# Side-chain swaps in an antibody against an HPt domain protein

The target is an HPt domain-containing protein from Thiothrix lacustris.

Target sequence: MSNKMFAAMGAVAMQIGEKETIELFQFALPIVIERQHALEQHLRAKEWAEFKQFAHKSIGSVRIYGSERLEVLLRQAHDIDNDGVDLLAYQQELSKEFEAVIDGIREWLAAH

Starting antibody Fv, numbered sequentially along each chain: VH: QVQLKQSDAELVKPGASVKISCKASGYILTGSSLHWVKQKPEQGLDWIGYIYFYDGKTKYNEKFKDKVTLTADKSSSTASMHLNSLTSEDSAVYFCKRDDFSFFYWGQGTTLTVSS VL: DILMTQSHKFMSTSVGDRVSITCKASQDIIPLLAWYQQKPGRSPKVLIYSASERDTGVPDRFTGSGSGTDFTLTISNVQSEDLTDYFCQQLLIPPFTFGVGTKLELK

Folding the sequences together gives this model.
């Protein structure tokens, strides 16, 4: 879990309360996992309109967890079908950053 | 496209039990929960609870904990809400809905009338 | 439980006007709030999610604002089809409570 993710999750807990944050993260965790799977499915199938929509709609939620890299990747979805995009590298980085967020949420929940 | 289709309106006697179903079809967006909401005529909306299709885990509003049991059948993509010991206070339109903070889908509603 | 307060059950307006419907949470819900429109005999329809994000196909005249505890749905250039019921819902923690609703009516 990056220092920025740790700080972001702590800030949520200070803002809304520790018990409330635990409930929020427990409710959100399966949603984040399924969002990763849906995005990866659309990317593999080259369903660009769906990929762009899902990516755009995911940006707000990843900000809660403090993943700047994942937010950048989700914004880059706007240009996913442009010439010269390395789709394999993009897919690998997208998966890595989603997994880092998921693991970060799990680590935070385990510590609280 | 995602659709939530609910079972037909019910007319039942006090003391009976009833099952209201909600079938999901189309693309299922998330490991998201299916939520149930009660609306009495000319009144607001009461959140009842949710169930996850994946593992059957539930969360209930304490207000409905003894009235309602939620179940889900993943193979048929159908969630059900069981209401027991019906009274006239249970007469309402019941909605299933699905959301994941960004995508929102509502069933058409099921009218339950409890009348002697 | 988080109480969601819509202070006005009825609001009167005219076609072409600007109207603001308010919703107040009893505790900080960050921007985890949705606004719904409901027409008679129909299911609610989401207009705004995450306090300020317009759902697909919702006209530009609908805007959401606020964070924390105080939230506003603003309808600019009110149309006749907008004269119906509006509800807020907090999506922070269960029970995911709703406001009691505001009916927008013709003056």
């Amino acid at each position: 879990m990056s220092n920025k993710m740790f700080a972001a999750m702590g800030a949520v807990a200070m803002q809304i309360g520790e018990k409330e944050t635990i409930e929020l993260f427990q409710f959100a965790l399966p949603i984040v996992i399924e969002r990763q799977h849906a995005l990866e499915q659309h990317l593999r199938a080259k369903e660009w309109a769906e990929f762009k929509q899902f990516a755009h709609k995911s940006i707000g939620s990843v900000r809660i967890y403090g993943s700047e890299r994942l937010e950048v990747l989700l914004r880059q979805a706007h240009d996913i079908d442009n010439d010269g995009v390395d789709l394999l590298a993009y897919q690998q980085e997208l998966s890595k950053e989603f997994e880092a967020v998921i693991d970060g949420i799990r680590e935070w929940l385990a510590a609280h | 496209q995602v659709q939530l289709k609910q079972s037909d309106a019910e007319l039942v006697k006090p003391g009976a039990s009833v099952k209201i179903s909600c079938k999901a079809s189309g693309y299922i967006l998330t490991g998201s929960s299916l939520h149930w909401v009660k609306q009495k005529p000319e009144q607001g909306l009461d959140w009842i609870g949710y169930i996850y299709f994946y593992d059957g885990k539930t969360k209930y509003n304490e207000k409905f904990k003894d009235k309602v049991t939620l179940t889900a059948d993943k193979s048929s993509s159908t969630a059900s809400m069981h209401l027991n010991s019906l009274t006239s206070e249970d007469s309402a339109v019941y909605f299933c809905k699905r959301d994941d903070f960004s995508f929102f889908y509502w069933g058409q509603g099921t009218t339950l009338t409890v009348s002697s | 439980d988080i109480l969601m307060t819509q202070s006005h059950k009825f609001m009167s307006t005219s076609v072409g006007d600007r109207v603001s419907i308010t919703c107040k949470a009893s505790q900080d819900i960050i921007p985890l709030l949705a606004w719904y429109q409901q027409k008679p005999g129909r299911s609610p329809k989401v207009l705004i999610y995450s306090a300020s994000e317009r759902d697909t196909g919702v006209p530009d005249r609908f805007t959401g604002s606020g964070s924390g505890t105080d939230f506003t749905l603003t309808i600019s250039n009110v149309q006749s089809e907008d004269l119906t019921d509006y509800f807020c819902q907090q999506l922070l923690i269960p029970p995911f409570t709703f406001g009691v609703g505001t009916k927008l009516e013709l003056k």

All structures here are computed, and every effect on binding is judged from a prediction model's rating of the interface, with nothing measured.

## The CDR1 loops

VH L29, in CDR-H1, only grazes target E34 and A38. What happens when L29F puts an aromatic ring there?

Result: Predicted affinity is about the same, and the swap is not kept. The ring rests against target E34, A38 and F54, and VH Y27 reaches target Q41, while VH F103 loses target Q53. The added contact may be offset by that loss.

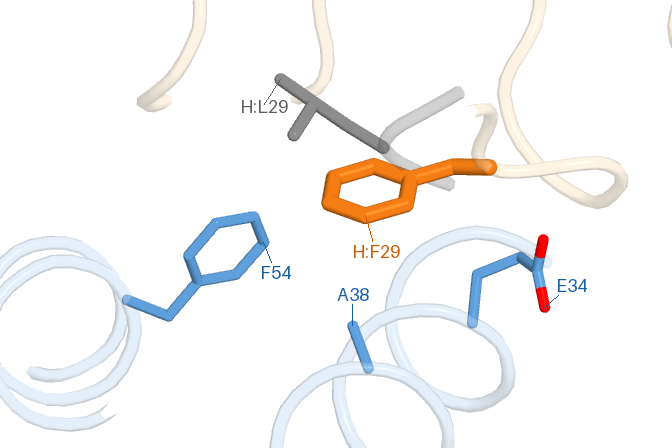
VH L29F near target E34, A38 and F54, with the old side chain in gray, the new one in orange and target residues in blue. Only one of the repeated predictions is pictured each time, with dashes for its possible hydrogen bonds; only those that persist from model to model count as bonds in the text.

VL I30, in CDR-L1, lies against target Q15. Does I30L, which moves the branch point of the side chain, make a difference?

Result: The variant comes out ahead in the prediction and becomes the parent sequence, on which further swaps are made. VL L30 touches target I16 as well as Q15. Leucine's shape probably brings nonpolar surface closer to that hydrophobic residue without adding volume.

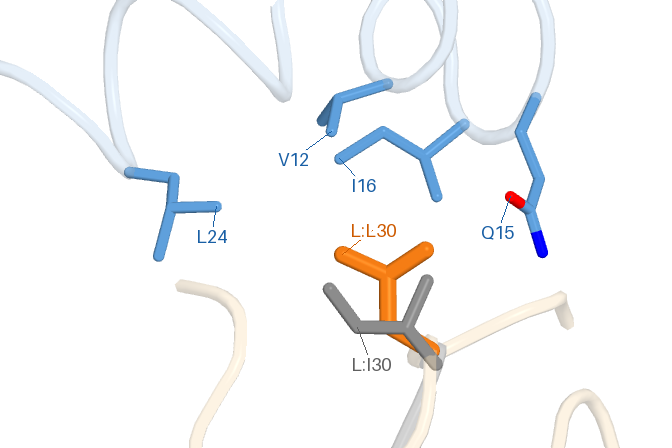
VL I30L with target V12, Q15, I16 and L24.

## The VH loops along target E23 to E34

VH D99, in CDR-H3, makes only marginal contact with target I31. How does the neutral amide of D99Q fare?

Result: This is a predicted gain, and the swap is carried forward. VH Q99 has no lasting contact with the target, and VH D100 loses its backbone hydrogen bond to target R35, so the contacts do not explain the gain. Removing a charge may affect how the loop sits.

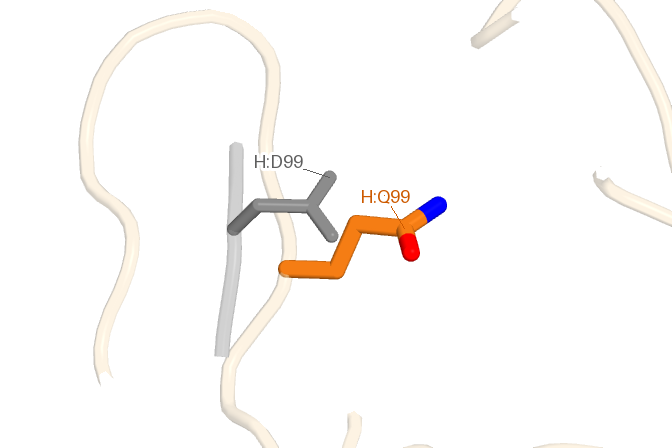
VH D99Q, with no target residue near enough to be drawn.

VH S33, in CDR-H1, just brushes target F27. What does S33P do?

Result: Predicted affinity increases, and S33P joins the parent sequence. The proline packs against target F27, and the VH G31 backbone regains a hydrogen bond to target E34 seen in the starting design. Meanwhile, VH H35 leaves target F27, and VH Y52 loses both its hydrogen bond to that residue's backbone and its contact with target P30. A rigid, nonpolar ring against the aromatic side chain may be worth more than the contacts given up.

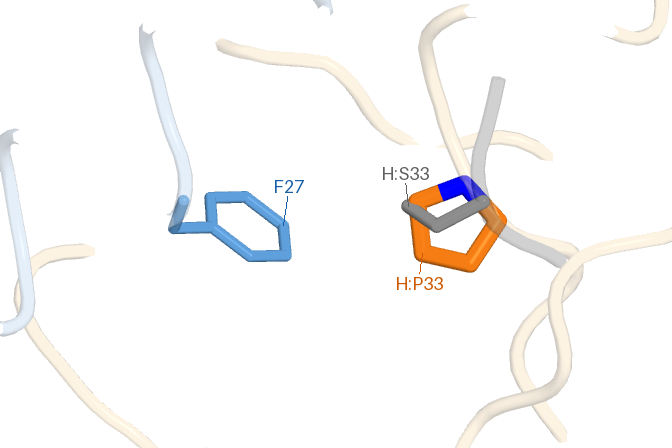
VH S33P beside target F27.

VH F101, in CDR-H3, sits among target L24, F27, A28 and I31. What follows when F101D exchanges its ring for a carboxylate?

Result: The variant is inferior by the score and is set aside. VH D101 forms a salt bridge with target R35, but the nonpolar packing is gone. The ion pair apparently cannot make up for leaving this hydrophobic patch uncovered.

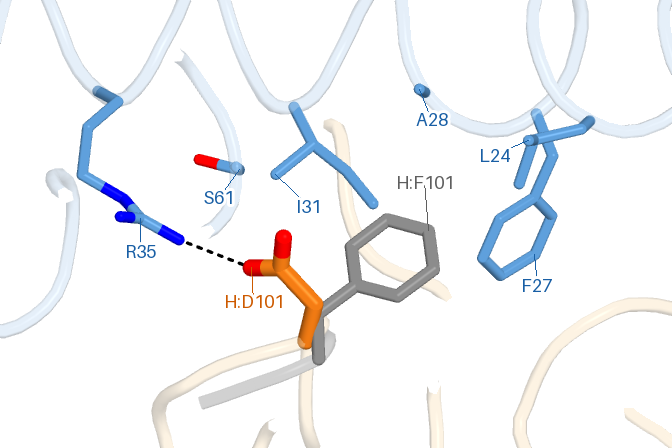
VH F101D with target L24, F27, A28, I31, R35 and S61.

VH K59, in CDR-H2, is in faint contact with target E23. How does K59H compare with the parent sequence?

Result: The two are about level in the prediction, so lysine stays. Histidine also only skims target E23, suggesting that neither side chain contributes much here.

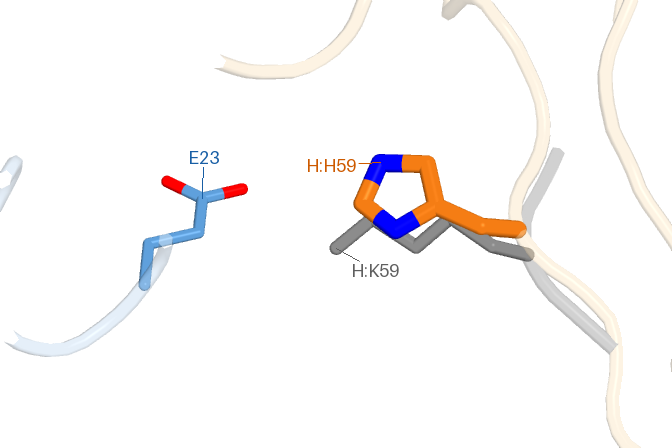
VH K59H near target E23.

VH S32, in CDR-H1, rests against target I31. What is the effect of the longer, positively charged side chain in S32K?

Result: The predicted loss is large, and serine is retained. VH K32 lies against target E34 instead of I31. Although lysine and glutamate carry opposite charges, the likely reading is that this spot next to a hydrophobic residue suits a small, uncharged side chain.

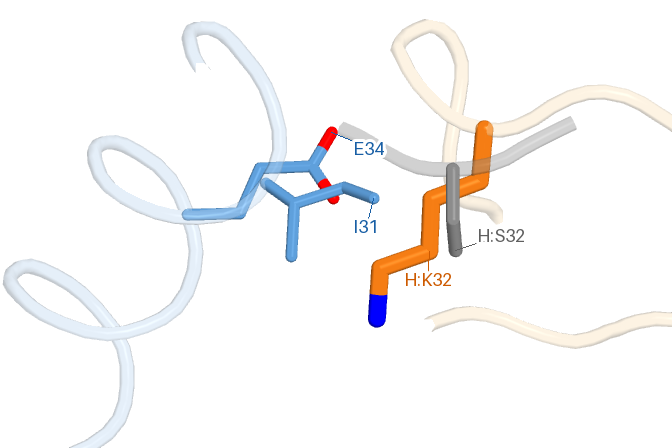
VH S32K with target I31 and E34.

VH I28, also in CDR-H1, scarcely reaches target E34. Does I28L change the prediction?

Result: There is no clear predicted gain or loss, and the parent sequence stands. Leucine makes no consistent contact with the target, so this position is probably too peripheral for the two isomers to differ.

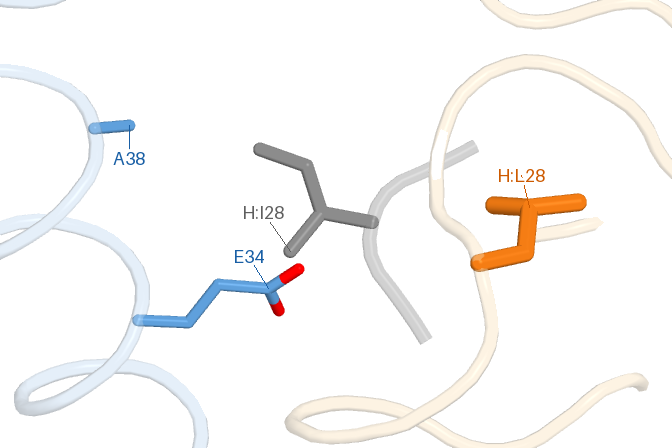
VH I28L with target E34 and A38.

## The flanks at target K57, E34 and I16

VL Y49, a framework residue, lies against target K57. What happens when Y49F removes its hydroxyl?

Result: Predicted affinity decreases, so tyrosine stays. Phenylalanine still packs against target K57, and the contacts offer no explanation. The hydroxyl may suit the polar surroundings of that lysine.

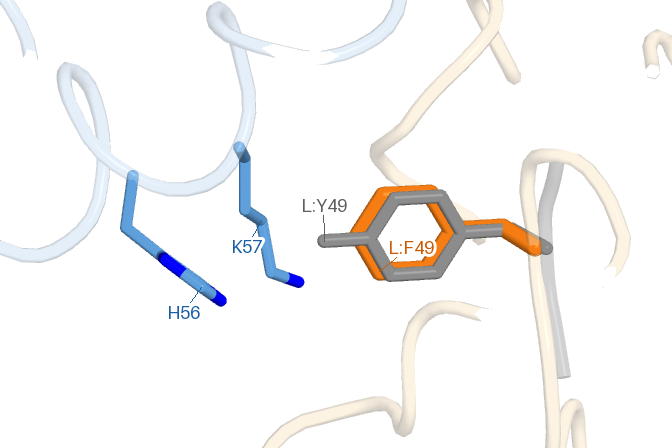
VL Y49F with target H56 and K57.

VH G31, in CDR-H1, hydrogen-bonds to target E34 through its backbone. How does adding a nonpolar side chain with G31L work out?

Result: The variant comes out behind in the prediction and is dropped. VH L31 keeps the hydrogen bond and adds packing against target P30 and E34, so lost contact does not account for the outcome. Glycine may allow a backbone shape or a close approach that a bulky residue hinders.

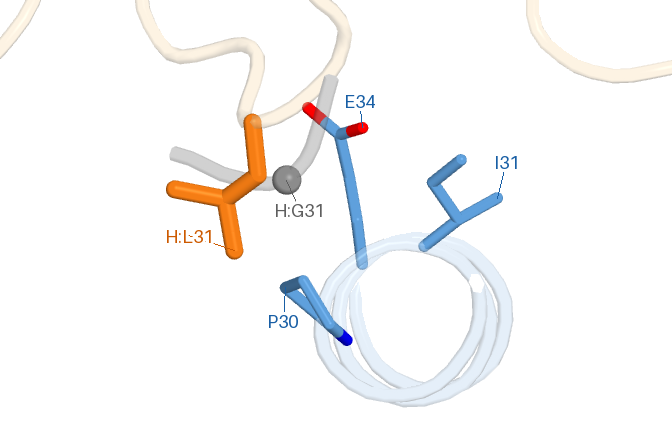
VH G31L with target P30, I31 and E34.

VL L92, in CDR-L3, nestles against target I16 and L24. What does the smaller, more polar threonine of L92T do?

Result: It brings a predicted loss, and leucine is kept. VL T92 hardly reaches either residue. Nearby, VL L32 picks up target I64, VL I93 moves from target E23 to E20, and VL F96 loses target F27. Leucine's length and nonpolar tip probably help seat VL on this surface.

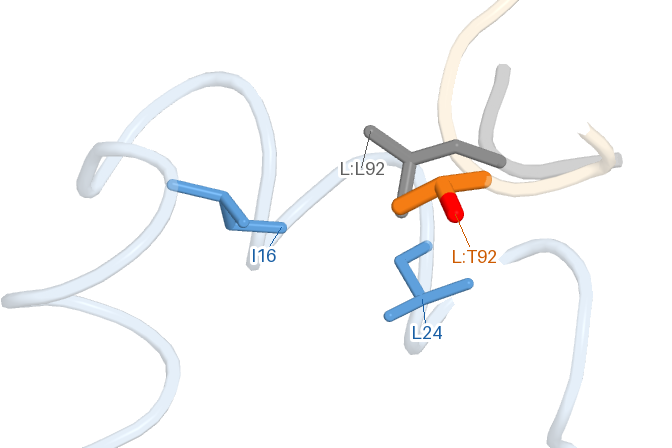
VL L92T with target I16 and L24.

VL L30, in CDR-L1, contacts target Q15 and I16 in the parent sequence. How does an acidic side chain, L30E, fare there?

Result: The variant is far inferior by the score and is not kept. The model cannot place it on the target with confidence, so its contacts are unknown. A charge beside target I16 is plausibly costly, which fits the better predictions for both isoleucine and leucine.

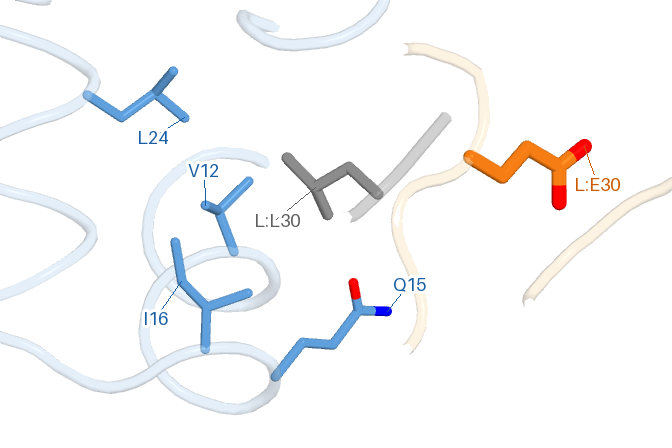
VL L30E with target V12, Q15, I16 and L24.

VH G31 still meets target E34 through a backbone hydrogen bond. What about a polar side chain there, as in G31Q?

Result: Predicted affinity decreases, and glycine remains. Like leucine, glutamine preserves the hydrogen bond and touches target P30 and E34. VL L32 gains target I64, but VH F101 loses target I31 and VL I93 loses target E23. Since polar and nonpolar replacements both fall behind, bulk or reduced backbone freedom is a likelier cause than polarity.

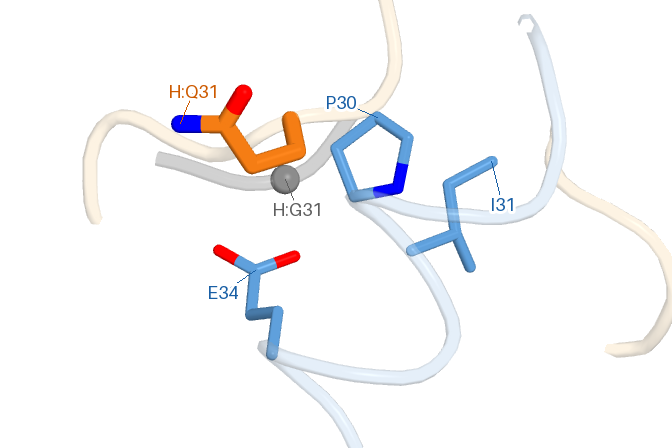
VH G31Q with target P30, I31 and E34.

## The CDR3 loops

VL I93, in CDR-L3, leans on target E23. What comes of I93L?

Result: The variant is roughly equal by the score, and isoleucine stays. Leucine reaches target E20 as well as E23, but extra nonpolar contact with an acidic surface probably adds little.

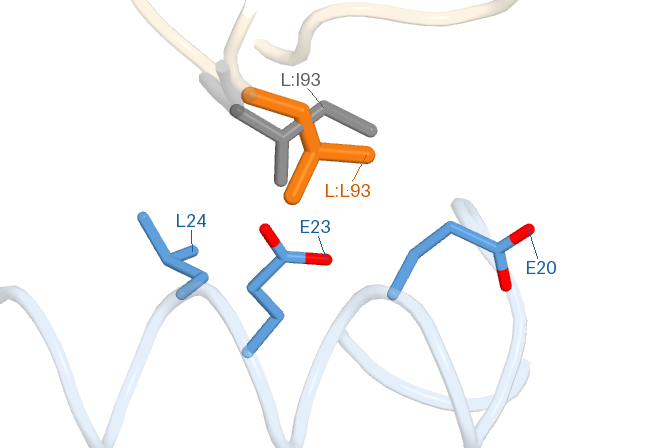
VL I93L with target E20, E23 and L24.

VH S102, in CDR-H3, hydrogen-bonds to target R35. It also packs against target K57, with hydrogen bonds that involve the backbone of each partner. What does S102R do to the design?

Result: The variant comes out far behind in the prediction, leaving the parent sequence unchanged. No reliable bound arrangement emerges. Arginine is probably too large to reproduce serine's close hydrogen bonds, and its charge may be repelled by target R35 and K57.

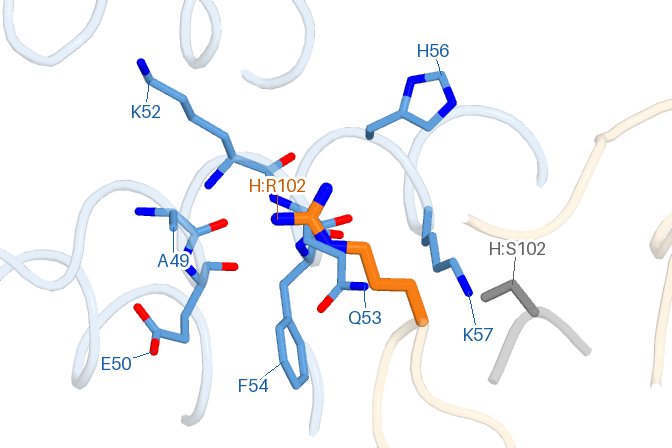
VH S102R laid onto the pose of the parent sequence, with target residues including Q53, F54, H56 and K57.

## The whole interface

The best design combines VH S33P + VH D99Q + VL I30L. It comes out far ahead of the starting design in the prediction, and its interface is modelled with confidence.

Final sequence: VH: QVQLKQSDAELVKPGASVKISCKASGYILTGSPLHWVKQKPEQGLDWIGYIYFYDGKTKYNEKFKDKVTLTADKSSSTASMHLNSLTSEDSAVYFCKRQDFSFFYWGQGTTLTVSS VL: DILMTQSHKFMSTSVGDRVSITCKASQDILPLLAWYQQKPGRSPKVLIYSASERDTGVPDRFTGSGSGTDFTLTISNVQSEDLTDYFCQQLLIPPFTFGVGTKLELK

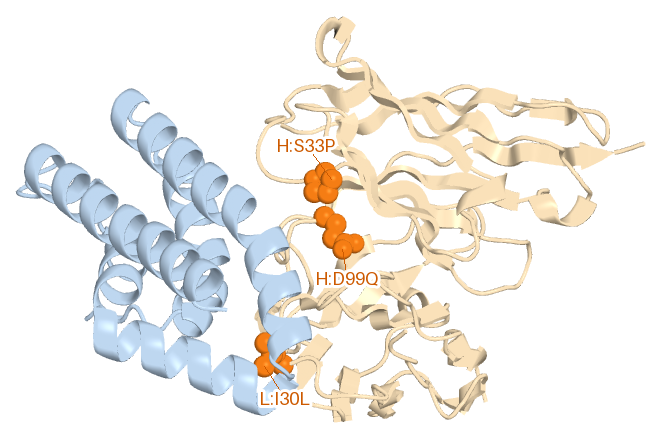
The final complex, with the target in pale blue, the antibody in pale orange and the side chains of VH P33, VH Q99 and VL L30 as orange spheres.

The predictions favor nonpolar cover for the hydrophobic face of the target's helices. VH F101 supplies an aromatic ring for target L24, F27, A28 and I31, while VH P33, VH Y50 and VL F96 gather around target F27. Leucine is the best residue tried at VL 30 and VL 92, both beside target I16.

Around that face, they favor small residues at close approaches: VH G31 by target E34, VH S32 by target I31, and VH S102 by target R35 and K57. In the model, salt bridges join VH R98 to target E34, VH D100 to target R35, and VL D55 to target K57. VH F103 packs against target R35, Q53, F54 and K57, and VL D28 hydrogen-bonds to target Q15, though no variant tests these two residues or the bridges. Tyrosine is preferred to phenylalanine at VL 49, and glutamine to aspartate at VH 99.

The predictions argue against an acidic residue at VH 101 or VL 30, a shorter polar residue at VL 92, and long side chains at VH 31, 32 or 102, even where a swap creates new contacts.